# Designing a minibinder against an Oscillospiraceae mRNA interferase

The target is an mRNA interferase from Oscillospiraceae, or possibly one domain of it: MKHILRGQVYLAILTGTGCEQRGKRPVLIIQNNIGNHFSPTTLVAPITSSKKKRNLPVHVPVESNRHYKDSVILCEQIQVMDKSRLRKKLCTLGDDVMEQVDRAVEVSFDLNGGNTNE

The starting design is a 76-residue helical minibinder: MLSPVKILLIILQTLKSQIQNYGINLSPEDAKRLLDYLRKAKEFAGEEINPSEEEIFKKVKKEFEELAKLLEKIIQ

This is the structural model for those sequences.
């Protein structure tokens, strides 16, 4: 497995309430790469259809590709996830999208508030 | 760019909430490895704190103490 890197998108196995079918859903890796290497867990943001979420500063749009239609990264729904739940790597997002993710995450967690106001 | 201190705070707060609210399935061995990693990450972040991140690091220290107690219960 396990060269998990920040910016990669994986299908992840969902467990728990509301996932009786054990579906795979795309998630974006947002943990830094030292943590991705040494920790048994990583930090992920789910990716979902953009039709359900609108223009929130904590959402980052991603354009369609061969694996999913126009979608949104939900930076307010970040979770820590065991690396064993990550299955197939789907793609790697570019630097422009990851900069938007960084800003959305700072808004979601109210980090360094001055940067989000500018 | 998310700095290492900011990412560490996010992990600490997120993991604490997940353990308290709906559980994350960590074996005792994985909980110990995670705690060891988080402790080292906190110590490393504390060696060169950017002055603009001192408040974030204060939160990191507090959140780490709280999370460590939760992880130690899993490790026992």
């Amino acid at each position: 497995m396990k060269h998990i890197l920040r910016g990669q998108v994986y299908l992840a196995i969902l467990t728990g309430t509301g996932c009786e079918q054990r579906g795979k859903r795309p998630v974006l890796i947002i943990q830094n790469n030292i943590g991705n290497h040494f920790s048994p867990t990583t930090l992920v943001a789910p990716i979902t259809s953009s039709k359900k979420k609108r223009n929130l500063p904590v959402h980052v749009p991603v354009e369609s590709n061969r694996h999913y239609k126009d979608s949104v990264i939900l930076c307010e729904q970040i979770q820590v996830m065991d690396k064993s739940r990550l299955r197939k790597k789907l793609c790697t997002l570019g630097d422009d999208v990851m900069e938007q993710v960084d800003r959305a995450v700072e808004v979601s967690f109210d980090l360094n508030g001055g940067n989000t106001n500018e | 760019m998310l700095s290492p201190v900011k990412i560490l705070l996010i992990i600490l707060q997120t993991l604490k909430s997940q353990i308290q609210n709906y559980g994350i399935n960590l074996s005792p061995e994985d909980a110990k490895r995670l705690l060891d990693y988080l402790r080292k990450a906190k110590e490393f972040a504390g060696e060169e704190i950017n002055p603009s991140e001192e408040e974030i690091f204060k939160k990191v220290k507090k959140e780490f103490e709280e999370l460590a107690k939760l992880l130690e219960k899993i490790i026992q």

Nothing here is measured; every structure and outcome is a computed prediction.

The binder meets the target mainly through two helices. Near its N-terminus, Leu2 rests on target Asp102, Val105 and Glu106, and Lys6 forms a salt bridge with that glutamate. Along helix 1, Ile7 touches target Asn32, Ile10 and Ile11 lie against hydrophobic side chains, and Thr14, Leu15 and Gln18 gather around the target strand carrying Val80. On helix 2, Asp30, Arg33 and Leu34 surround target Pro40, while Tyr37 lies against target Gly35, Phe38 and Ser39.

Each round makes substitutions in the best binder so far, called the template, and is judged against it.

Round 1. With Ile10→Tyr, the binder is predicted to hold the target far less firmly. The isoleucine sits among target Leu43, Val105, Phe109 and Leu111, whereas the variant cannot be placed reliably. A large ring with a polar hydroxyl probably fits this hydrophobic patch poorly.

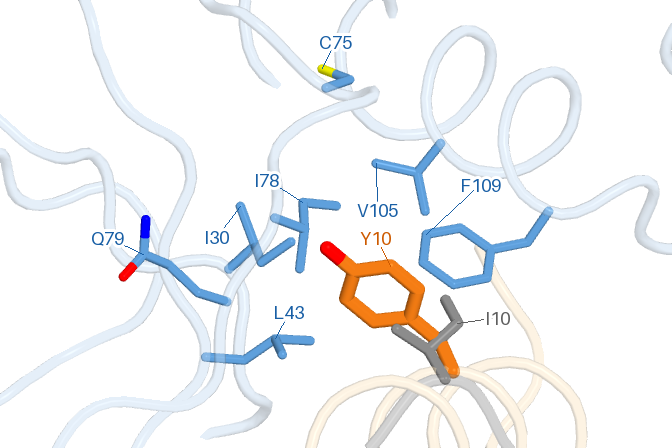
Ile10→Tyr laid onto the template's pose, with the old side chain gray, the new one orange and target residues, including Leu43, Val105 and Phe109, blue. Here and below, any dashes link polar atoms that lie close in one sampled model; some don't hold up in repeat predictions, and the text doesn't count them.

Round 2. The Met1→Arg/Ile10→Phe variant is predicted to associate much less readily than the template. Binder Met1 only grazes target Asp102 and Glu106, and no dependable pose emerges after the change. Together with round 1, this suggests that position 10 lacks room for a ring even without a hydroxyl, although the arginine may contribute.

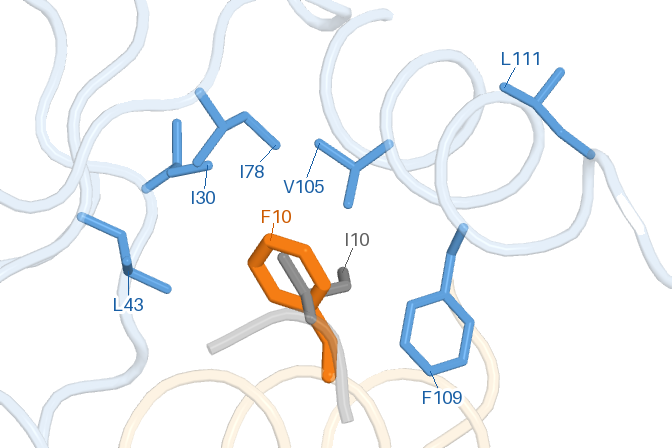
Ile10→Phe among target Leu43, Val105, Phe109 and Leu111.

Round 3. Leu15→Phe/Tyr22→Ala is expected to lower affinity sharply. Binder Leu15 leans on target Val80, while Tyr22, in a binder loop, makes no lasting contact. The variant's placement is uncertain. Crowding at Val80 and loss of support for the loop are both plausible, and the pair cannot distinguish them.

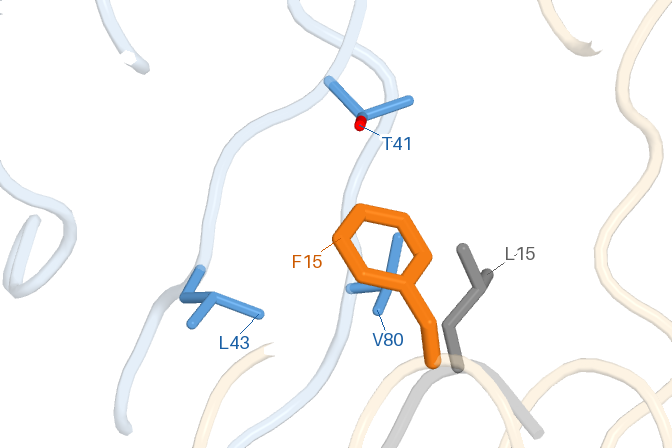
Leu15→Phe beside target Thr41, Leu43 and Val80.

Round 4. The Ile56→Gln form grips the target less tightly in the model. Neither side chain at this helix 3 position touches the target consistently, and binder Thr14 even gains contact with target Ile78. The contacts do not explain the loss, and the starting design remains the template.

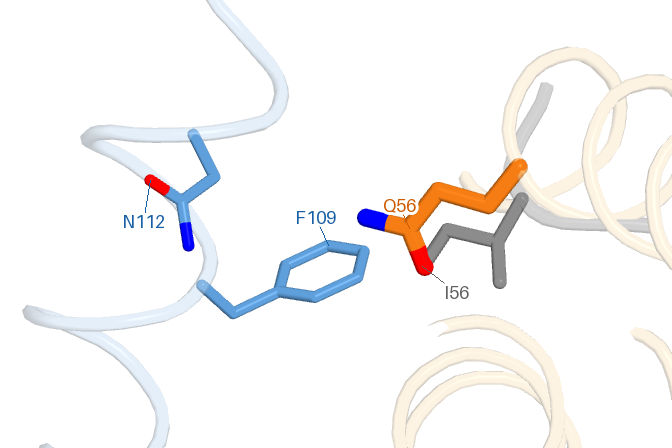
Ile56→Gln with target Phe109 and Asn112.

Round 5. What Asp30→Met does to predicted binding is improve it. The aspartate touches target Pro40 but holds a negative charge near target Asp82. Methionine keeps the proline contact without that charge, and binder Leu34 now also reaches target Thr41. Relief of repulsion and a better nonpolar match to the proline ring are likely reasons. This variant becomes the template.

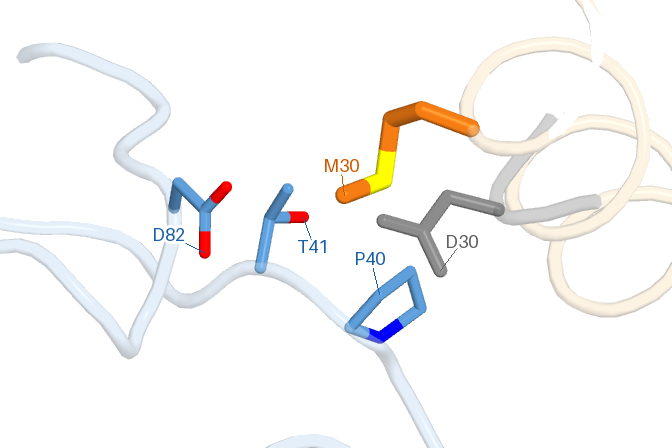
Asp30→Met near target Pro40, Thr41 and Asp82.

Round 6. The computed effect of Pro4→Asp/Glu29→Asp is to boost binding. Binder Pro4 hardly reaches target Asn32, whereas Asp4 forms a hydrogen bond to it. Binder position 29 has no stable target contact before or after. The new bond is an appealing explanation, but neither substitution is tested alone. Both enter the template.

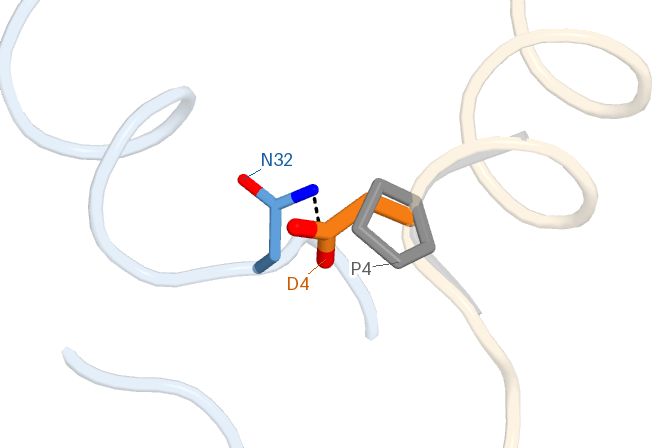
Pro4→Asp beside target Asn32.

Round 7. With Tyr37→Leu, the modelled binder holds the target much less firmly. Tyrosine spreads across target Gly35, Phe38 and Ser39, and the leucine variant finds no convincing pose. Hydrophobicity alone seems unable to replace the broad ring and its hydroxyl.

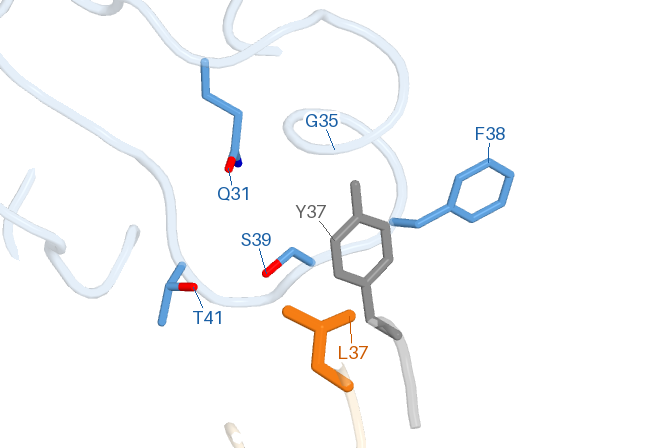
Tyr37→Leu with target Gly35, Phe38 and Ser39.

Round 8. The Leu34→Phe variant is computed to associate far less readily. Both side chains lie against target Pro40 and Thr41, so the contacts alone give no explanation. The rigid ring may sit awkwardly in a space that suits leucine.

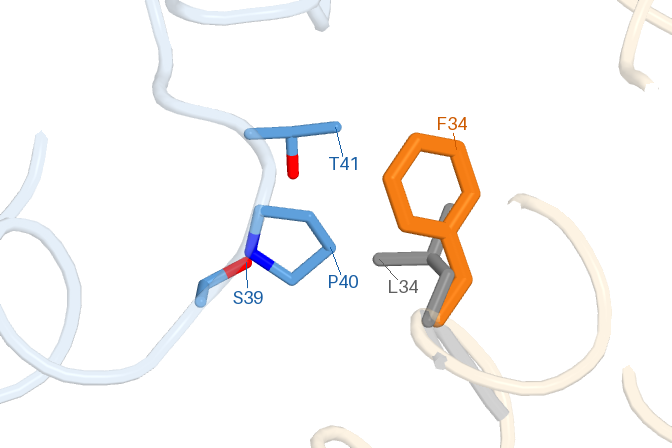
Leu34→Phe next to target Ser39, Pro40 and Thr41.

Round 9. Tyr37→Thr is expected to lower affinity greatly. Threonine still touches target Ser39 but loses Gly35 and Phe38. It is probably too short to cover the surface that tyrosine spans.

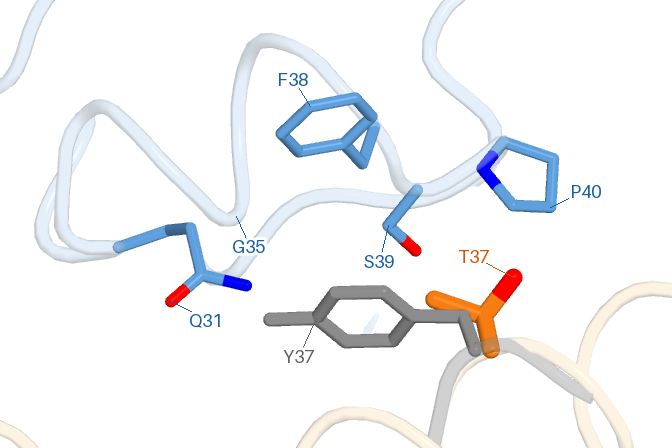
Tyr37→Thr near target Gly35, Phe38 and Ser39.

Round 10. The Arg33→Ala/Leu34→Phe form is predicted to grip far less tightly. Alanine all but loses the arginine's contact with target Pro40, while phenylalanine keeps target Pro40 and Thr41 and adds Val80. Reaching another residue need not mean a better fit. Since Leu34→Phe fares badly alone, the cost of trimming binder Arg33 remains unknown.

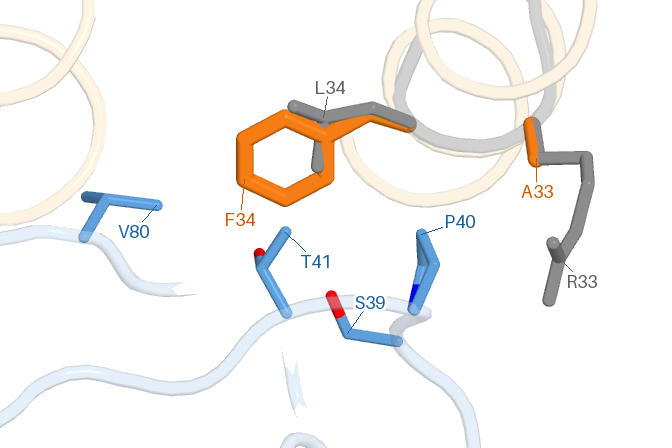
Arg33→Ala/Leu34→Phe with target Pro40, Thr41 and Val80.

Round 11. What Tyr37→Arg does to modelled binding is reduce it severely. The tyrosine's seat on target Gly35, Phe38 and Ser39 gives way to an uncertain pose. Arginine has ample length, but a flexible, charged chain is presumably a poor substitute for an aromatic face.

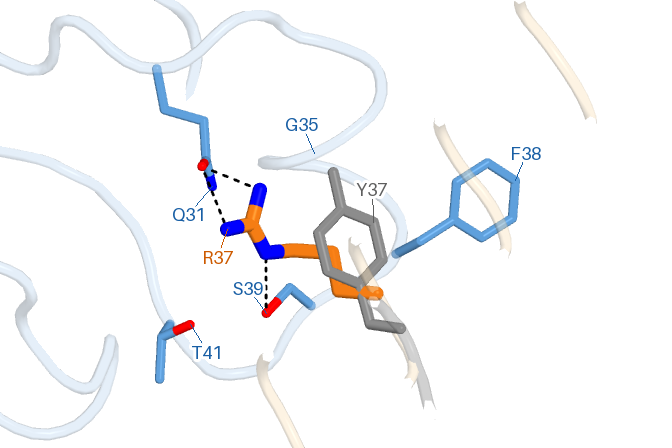
Tyr37→Arg alongside target Gly35, Phe38 and Ser39.

Round 12. The predicted effect of Ile7→Phe is to reduce binding. In the template, Ile7 touches target Gln31 and Asn32; phenylalanine keeps both and reaches target Arg6. Farther along the binder helix, Ile11 loses contact with target Leu43 and Thr14 gains it. This exchange suggests that the ring nudges helix 1 into a less favorable position.

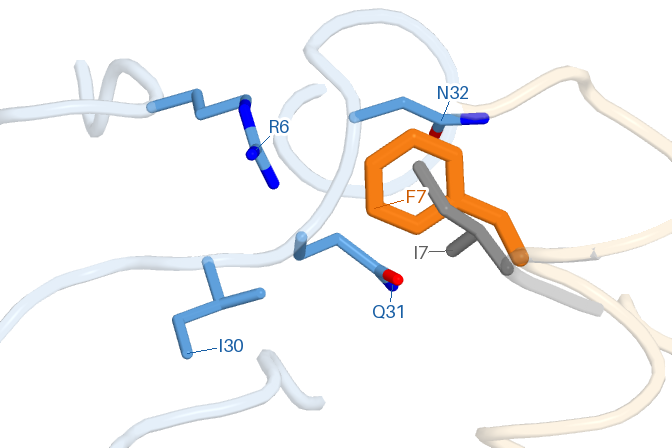
Ile7→Phe beside target Arg6, Gln31 and Asn32.

Round 13. With Ile7→Arg, the binder is expected to hold the target far less firmly. No trustworthy arrangement replaces the isoleucine's packing against target Gln31 and Asn32. Extra bulk may again be a problem, perhaps compounded by a positive charge near target Arg6.

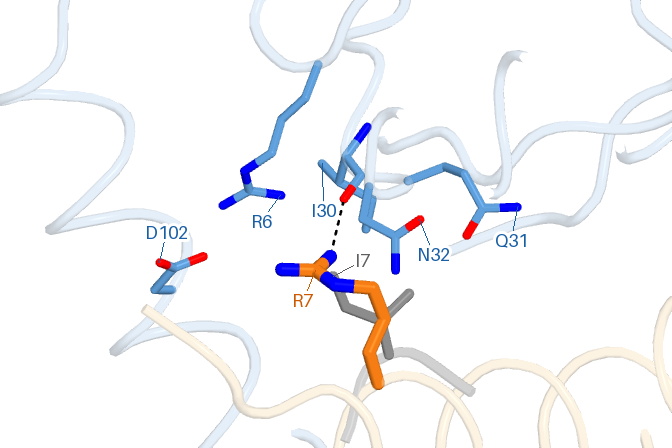
Ile7→Arg with target Arg6, Gln31, Asn32 and Asp102.

Round 14. The Tyr37→Ser variant associates much less readily in the prediction. Like threonine, serine retains only target Ser39. Small polar, aliphatic and charged replacements all fare badly here, which points to a need for tyrosine's shape, though its ring and hydroxyl are not tested separately.

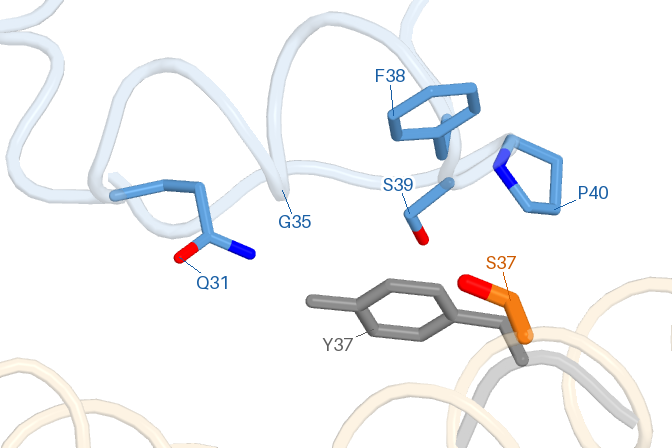
Tyr37→Ser next to target Gly35, Phe38 and Ser39.

Round 15. Ile11→Glu is expected to raise affinity. The isoleucine's hydrophobic contact with target Leu43 is exchanged for a hydrogen bond to target Gln31. This position appears to lie at the polar edge of the hydrophobic patch, where a hydrogen-bond acceptor can be worth more than nonpolar packing. Glu11 joins the template.

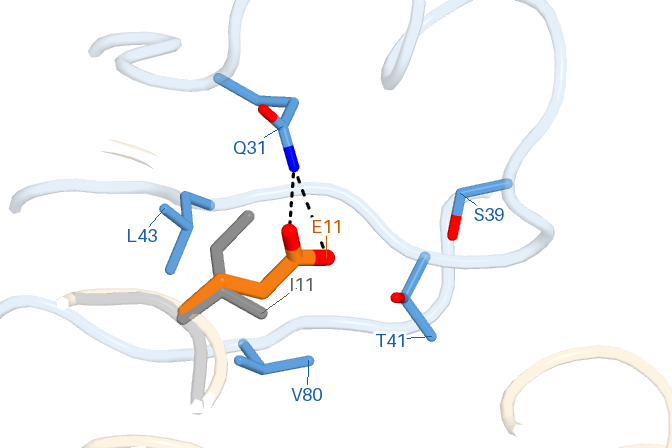
Ile11→Glu near target Gln31, Thr41 and Leu43.

Round 16. The Leu9→Ile/Thr14→Phe form is modelled to grip far less tightly. Either residue at binder position 9 only brushes target Leu111, and phenylalanine keeps the threonine's contacts with target Gln79 and Val80. However, binder Gln18 loses its hydrogen bond to the Val80 backbone, and both it and binder Ile24 stop packing against that valine. The ring may wedge them away, although it is not tested alone. The template is unchanged.

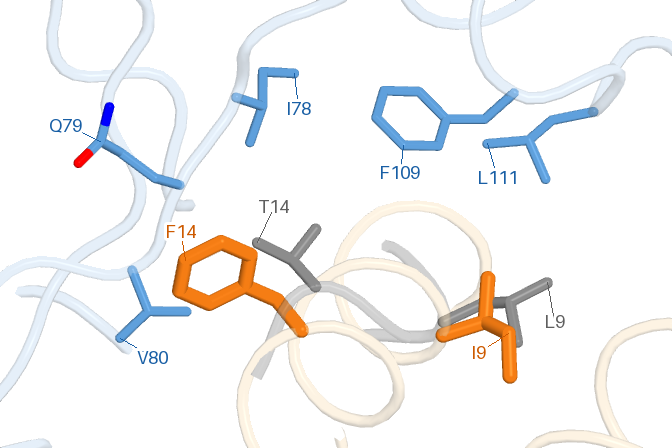
Leu9→Ile/Thr14→Phe with target Gln79, Val80 and Leu111.

The best design overall comes from round 15 and carries Pro4→Asp/Ile11→Glu/Glu29→Asp/Asp30→Met. It is predicted to bind far better than the starting design, with a confidently modelled interface.

Its sequence is: MLSDVKILLIELQTLKSQIQNYGINLSPDMAKRLLDYLRKAKEFAGEEINPSEEEIFKKVKKEFEELAKLLEKIIQ

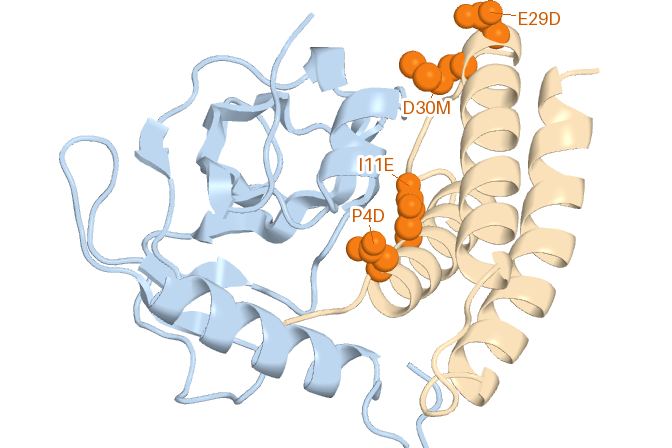
The whole final complex, with the target pale blue, the binder pale orange and the side chains that differ from the start as orange spheres.

The predictions favor a binder that lays compact side chains against the target's nonpolar surfaces: Ile10 on target Val105, Phe109 and Leu111, Leu15 on target Val80, and Leu34 on target Pro40 and Thr41. They also favor isoleucine at binder position 7, an uncharged methionine at 30 and the broad Tyr37 across target Gly35, Phe38 and Ser39. A small residue at binder position 14 probably leaves room for Gln18 to reach the target backbone.

Around this core, the best model uses acidic side chains as hydrogen-bond partners, with Glu11 meeting target Gln31 and, less certainly as a source of gain, Asp4 meeting target Asn32. Binder Leu2 and Lys6 stay against the target helix bearing Glu106, though neither is varied. The predictions argue against replacing binder Tyr37, placing a negative charge near target Asp82, or introducing arginine at binder position 7. They also disfavor new aromatic rings at binder positions 7, 10 and 34, and possibly at 14 and 15, where the evidence comes only from paired substitutions.